# Side-chain replacements in a minibinder against invasin

The target was invasin from Pseudomonas.

Target sequence: MNIITLTMQLPEGHQLPEAGRTEVSVLNAAGAQISVSGGQGSNVAPKEPGAQQPWQYRFLVDSKTTRVGEELLVKARVYRADTALFLEAEQAFTWDGGNQHVDIPLSLAPASLAETVQAPAFGS

Starting binder (67 residues): GTVYAELGDDSLTVEVDDDGNLSPEYSNDDPYDPDYFFQAQLADDDRLYVYLYDEDGDEIEVIYDLN

The predicted pose of the binder on its target:
Amino acid sequence: MNIITLTMQLPEGHQLPEAGRTEVSVLNAAGAQISVSGGQGSNVAPKEPGAQQPWQYRFLVDSKTTRVGEELLVKARVYRADTALFLEAEQAFTWDGGNQHVDIPLSLAPASLAETVQAPAFGS
Amino acid sequence: GTVYAELGDDSLTVEVDDDGNLSPEYSNDDPYDPDYFFQAQLADDDRLYVYLYDEDGDEIEVIYDLN
Repeated sequence: MNIITLTMQLPEGHQLPEAGRTEVSVLNAAGAQISVSGGQGSNVAPKEPGAQQPWQYRFLVDSKTTRVGEELLVKARVYRADTALFLEAEQAFTWDGGNQHVDIPLSLAPASLAETVQAPAFGS
Repeated sequence: GTVYAELGDDSLTVEVDDDGNLSPEYSNDDPYDPDYFFQAQLADDDRLYVYLYDEDGDEIEVIYDLN
């Protein structure tokens, strides 16, 4: 088995919400969710000793479930305590058959657009 | 199939469909300080690895053979 380490990168000037929720998942080329993690509160991933703000997601892959050269899709979502989507990422990478380290930059979600509901009363 | 794991007040149910897709549902009873983390993944084609972490950072690993 091999270990893939995802380094989740926050947008400049932003921090994880203290009472938020995170979801990180990895999908294979067929769209099956082969790895999933979630956390709530300030501790959204296992902390590493001596790191200032490391947010890493590590998962196992092997040749029985994943082919060398297969494109994997990483999806990440961070929600605030009021359940509003705050940060997101959707990034593909190719498994090279070994241990890998992949940087996953998160982006601010369009929270103002997420509050727009398609309802007859508003018309827009 | 469905797999269930508990650690303290936390519980996790993972459904695995015929295509190997994982659908987790996590529950925590502490509405005032809900601090939890879980991970679930398939490996070895037929094994589900489930990890739960408590508030002290202690880990429970559970391995389910799906065959």

All structures and changes in binding described here were predicted, not measured.

## 1. N21L/D35Q

Relative to the starting design, N21L/D35Q made the binder a poorer predicted binder of invasin. On binder strand 3, N21 had packed against target A32 and Q33 and hydrogen-bonded to the Q33 backbone, which a leucine side chain cannot do. Loop residue D35 had only grazed target Q40–N43. The mutant could not be placed reliably, and neither replacement was isolated.

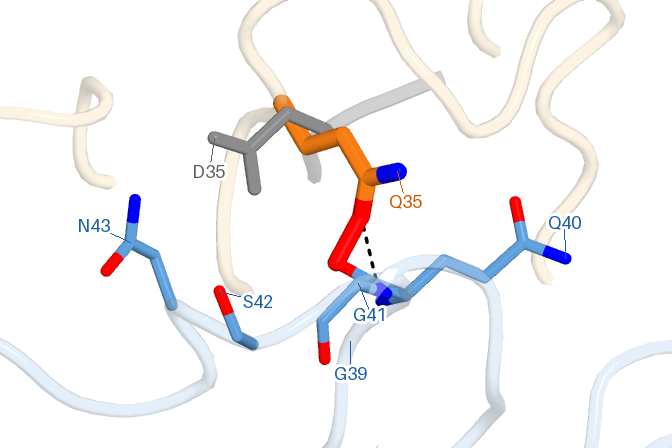
D35Q near target G39–N43, with the old side chain gray, the new one orange and target residues blue. Here and below, any dashes link polar atoms that lie close in one sampled model; the text counts only contacts that most of the models share.

## 2. F37Y/F38H

F37Y/F38H was a predicted loss for binding. Both phenylalanines, on binder strand 4, had rested against target S37 and G38, and F37 also reached target P46. The added polarity may have suited this surface poorly, but no dependable pose emerged to confirm it.

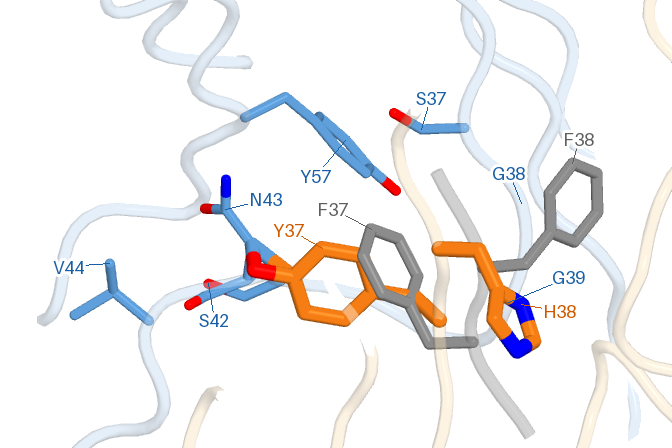
F37Y/F38H beside target S37–G39, S42–V44 and Y57.

## 3. F38L

The F38L mutant was predicted to engage the target less strongly than the baseline did, and its pose was uncertain. Binder F38 had paired its backbone with target G38 and packed against it. Glycine leaves a strand exposed, and a broad, nonpolar ring probably covered it better than leucine could.

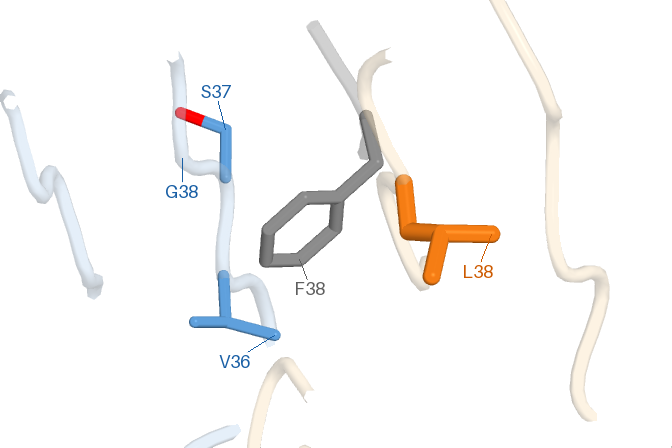
F38L, laid onto the earlier pose, with target V36–G38.

## 4. Y53R

In silico, Y53R raised affinity substantially. Y53, on binder strand 5, had made no persistent target contact, whereas arginine hydrogen-bonded to the backbone of target S42. A long, flexible donor apparently suited this target loop. Although binder F37 lost its packing on target G38 and binder D44 its bond to target D62, the mutant became the baseline.

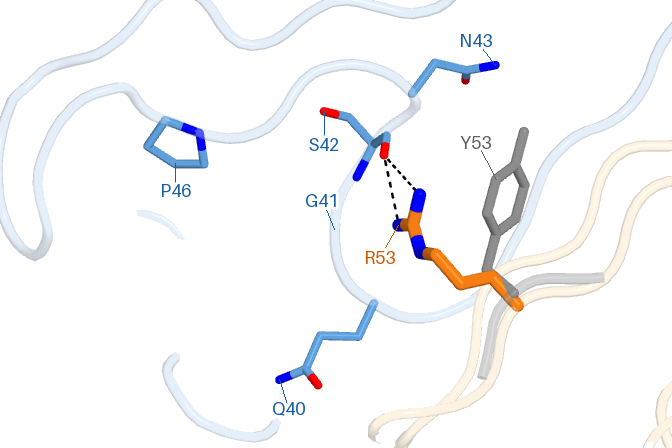
Y53R beside target Q40–N43 and P46.

## 5. F37L/Q39K

F37L/Q39K seemed to diminish predicted affinity sharply, leaving no reliable pose. Binder F37 had packed against target S37, G41–N43 and Y57, while binder Q39 had touched target S37 and bonded to the R58 backbone. Removing the ring or placing a positive charge near target R58 could each have contributed.

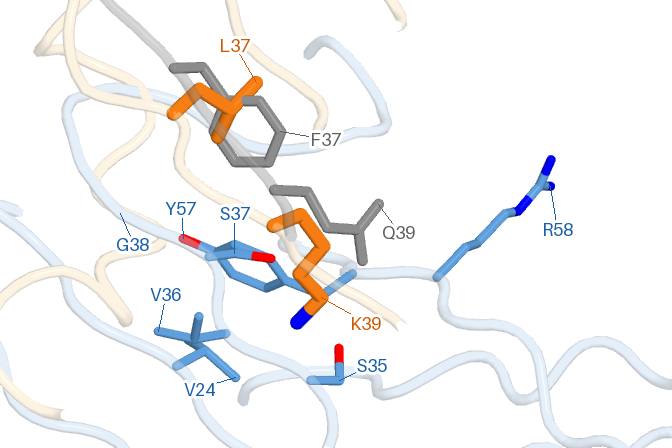
F37L/Q39K, laid onto the earlier pose, with target S35–G38, Y57 and R58.

## 6. A40L

A40L was predicted to be affinity-reducing. Leucine kept this strand 4 position's backbone pairing with target V36, packed on that valine and added a backbone bond to target S35. However, binder N21 lost its bond to target Q33, binder F37 its contact with target N43, and binder Q41 its contact with target S35. The extra bulk probably disturbed the surrounding fit.

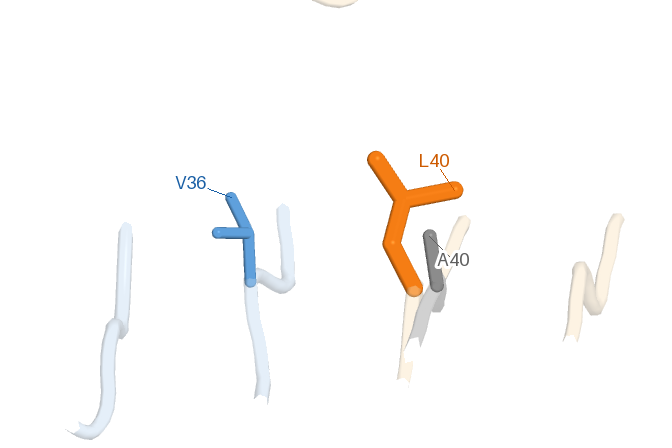
A40L against target V36.

## 7. Y32D/F38L

Compared with the baseline, Y32D/F38L yielded a far poorer predicted binder, whose placement was unresolved. Binder loop residue Y32 had packed on target A81, and binder F38 on target V36–G38. F38L had already been unfavorable alone, making the missing phenylalanine a likely contributor.

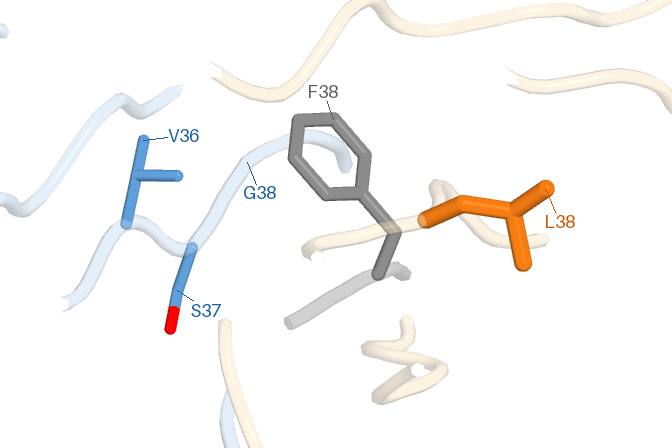
F38L, laid onto the earlier pose, with target V36–G38.

## 8. P24N/Q39R

P24N/Q39R was a large computed loss for binding, with no trustworthy pose. P24, on binder strand 3, had offered a nonpolar contact to target V36, which asparagine would match poorly. Like lysine earlier, arginine put a positive charge where binder Q39 had bonded to the target R58 backbone. The two effects were not separated.

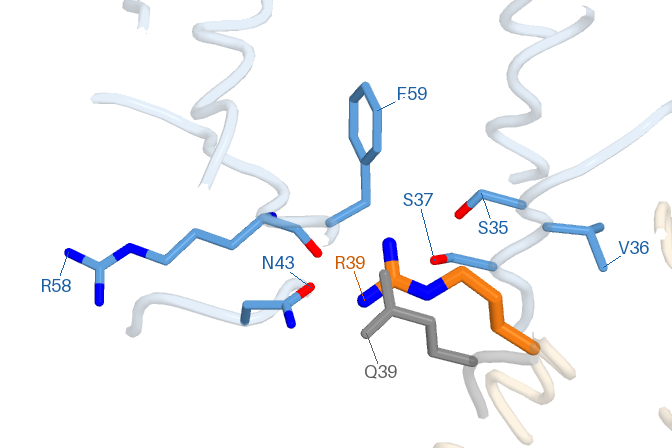
Q39R, laid onto the earlier pose, with target S35–S37, N43, R58 and F59.

## 9. Y32D

The Y32D mutant was expected to engage the target about as strongly as the baseline, which was retained. Aspartate gave up the tyrosine's packing on target A81 and formed no lasting contact of its own. That contact thus appeared dispensable, pointing to F38L as the main liability in mutant 7.

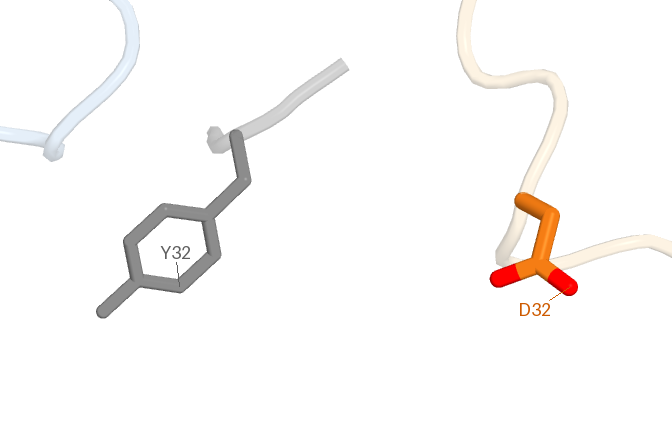
Y32D, with the old binder laid onto the new pose and no target residue close enough to draw.

## 10. Q41N/D44E

In the model, Q41N/D44E raised affinity. On binder strand 4, the shorter N41 gave up packing on target S35 but kept the contacts with target F59 and L60, and its amide bonded to the target backbone at I34 as well as L60. Binder loop residue D44 had only brushed target K64 and T65, whereas E44 packed on target M1 and made a backbone bond to target D62. Either replacement could have helped, and both entered the baseline.

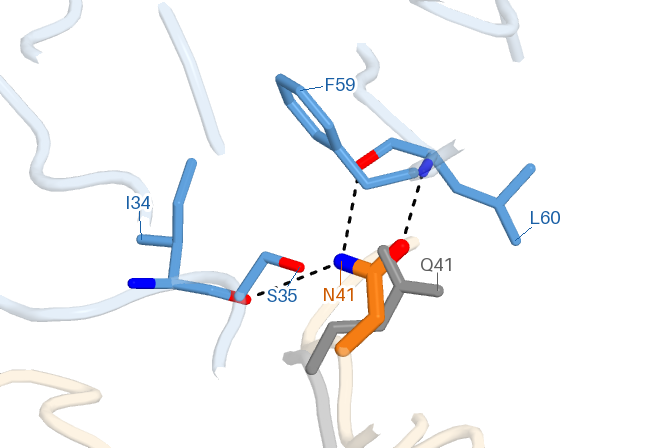
Q41N among target I34, S35, F59 and L60.

## 11. E44W/R53Y

E44W/R53Y appeared to diminish computed affinity greatly, and no convincing pose was found. Bulky tryptophan replaced binder E44 beside target M1 and D62. Binder R53 had only skimmed target N43, V44 and K47 in this baseline, so its contacts explained little, although reverting it undid an earlier large gain.

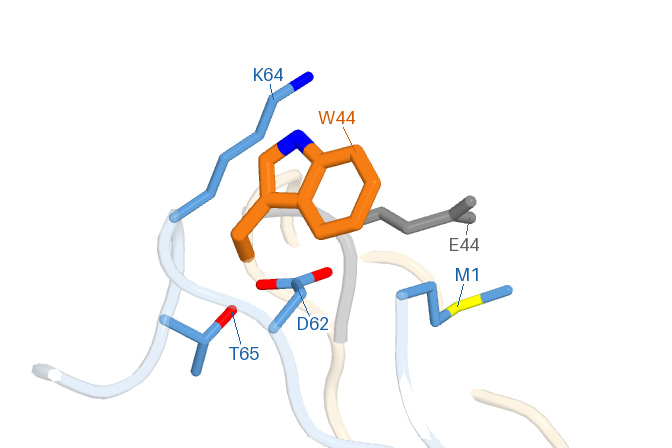
E44W, laid onto the earlier pose, with target M1, D62, K64 and T65.

## 12. A40P

The prediction classed A40P as strongly affinity-reducing. Binder A40 had paired through its backbone with target V36. Proline lacks an amide hydrogen and distorts strands, so it probably disrupted this pairing, although the mutant could not be positioned with confidence.

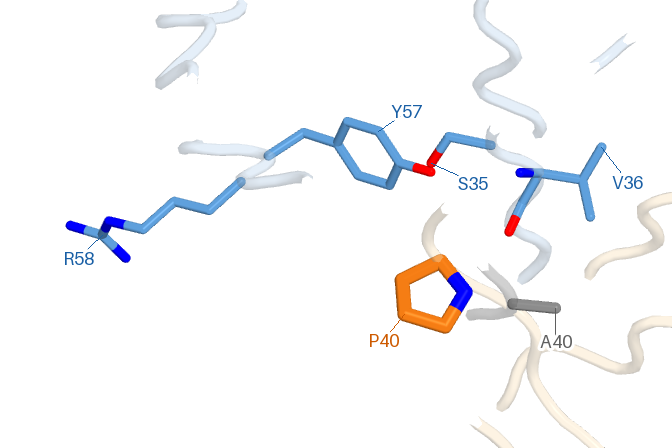
A40P, laid onto the earlier pose, with target S35, V36, Y57 and R58.

## 13. Y36P

Y36P made the binder a poorer predicted partner than the baseline. Y36, on binder strand 4, had packed on target G38–Q40 and paired its backbone with Q40. Proline lost that pairing and scarcely met the target, and binder L22 lost its contact with target V36. New backbone bonds from binder D35 to target Q40 and N43 apparently did not compensate.

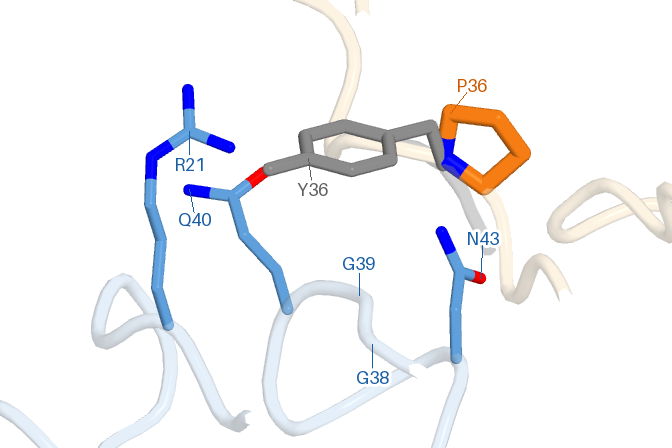
Y36P near target R21, G38–Q40 and N43.

## 14. A40E/D45K

A40E/D45K was a major predicted loss for binding and left the pose undetermined. Glutamate brought bulk and charge to binder position 40, beside the nonpolar target V36. Binder loop residue D45 had packed on target K64 and made a backbone bond to target T65, so lysine there would face a like charge. Either could have been responsible.

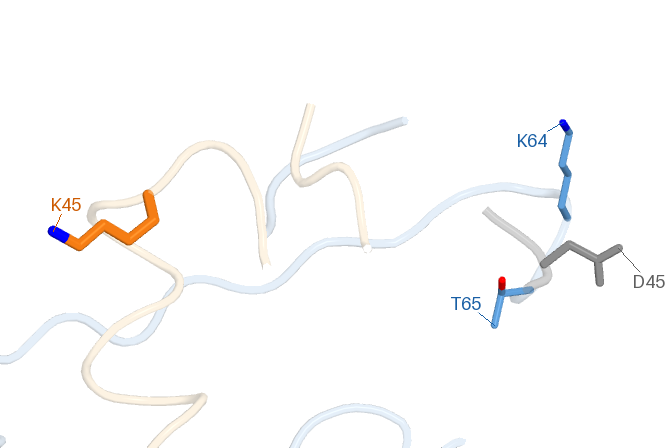
D45K, laid onto the earlier pose, with target K64 and T65.

## 15. G20R/D45G

The G20R/D45G mutant engaged the target more strongly than the baseline in the prediction, and replaced it. On binder strand 3, R20 was as marginal to target A32 and Q33 as glycine had been. Binder G45 kept the backbone bond to target T65 but no longer packed on K64.

Elsewhere, binder F37, Q39 and N41 gained packing on target Y57, a hydrogen bond to S37 and packing on S35, respectively. Binder L22, Y36 and Q39 lost packing on target V36, G38 and Y57, respectively. Glycine may have let the loop relax, but the contacts did not clearly explain the gain.

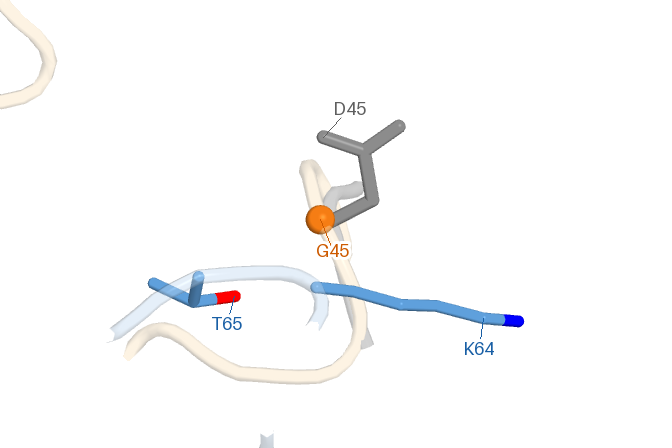
D45G beside target K64 and T65.

## 16. L22F/A40M

L22F/A40M seemed to diminish modelled affinity severely. Both new side chains packed on target V36, and binder M40 added a backbone bond to target S35, but the pose shifted and F22 lost the strand 3 backbone pairing with target Q33. Binder N21, P24 and E44 also lost contacts with target A32, V36 and T65, respectively. Crowding around target V36 was a plausible cause, as with A40L.

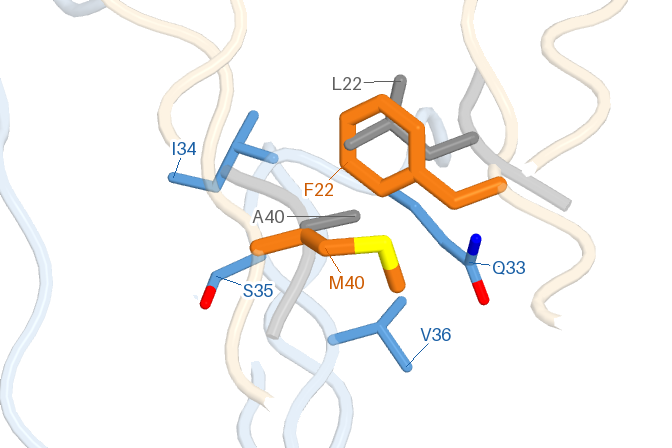
L22F/A40M against target Q33–V36.

## What the predictions favor

The best design was mutant 15, carrying G20R/Q41N/D44E/D45G/Y53R. Its interface was modelled with confidence, and its predicted binding was far better than that of the starting design.

Final binder: GTVYAELGDDSLTVEVDDDRNLSPEYSNDDPYDPDYFFQANLAEGDRLYVYLRDEDGDEIEVIYDLN

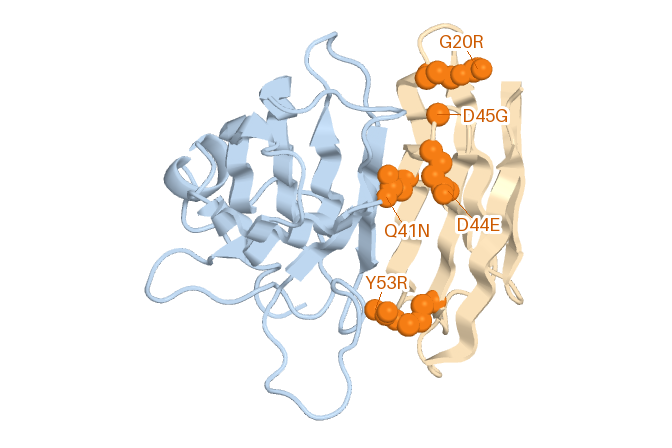
The final complex, with the target pale blue, the binder pale orange and side chains differing from the start as orange spheres.

The predictions favored extending the target's strand: binder Y36, F38, A40 and L42 paired their backbones with target Q40, G38, V36 and I34, and binder L22 with target Q33. The preferred side chains were a large nonpolar ring at binder position 38 and a small alanine at 40. Binder N21, L22, P24, F37 and a neutral amide at 39 also contributed contacts, although they were replaced only in double mutants.

Around this core, arginine at binder position 53 gave the clearest benefit, and in the final model it bonded to target N43 and the A45 backbone. The binder pairs N41/E44 and R20/G45 were each favored jointly, with N41 bridging the target backbone at I34 and L60. Binder Y32 appeared dispensable.

The predictions argued against proline at binder positions 36 and 40, extra bulk facing target V36 and, less certainly, positive charge facing target R58 or K64. Added contacts did not pay when the surrounding fit deteriorated.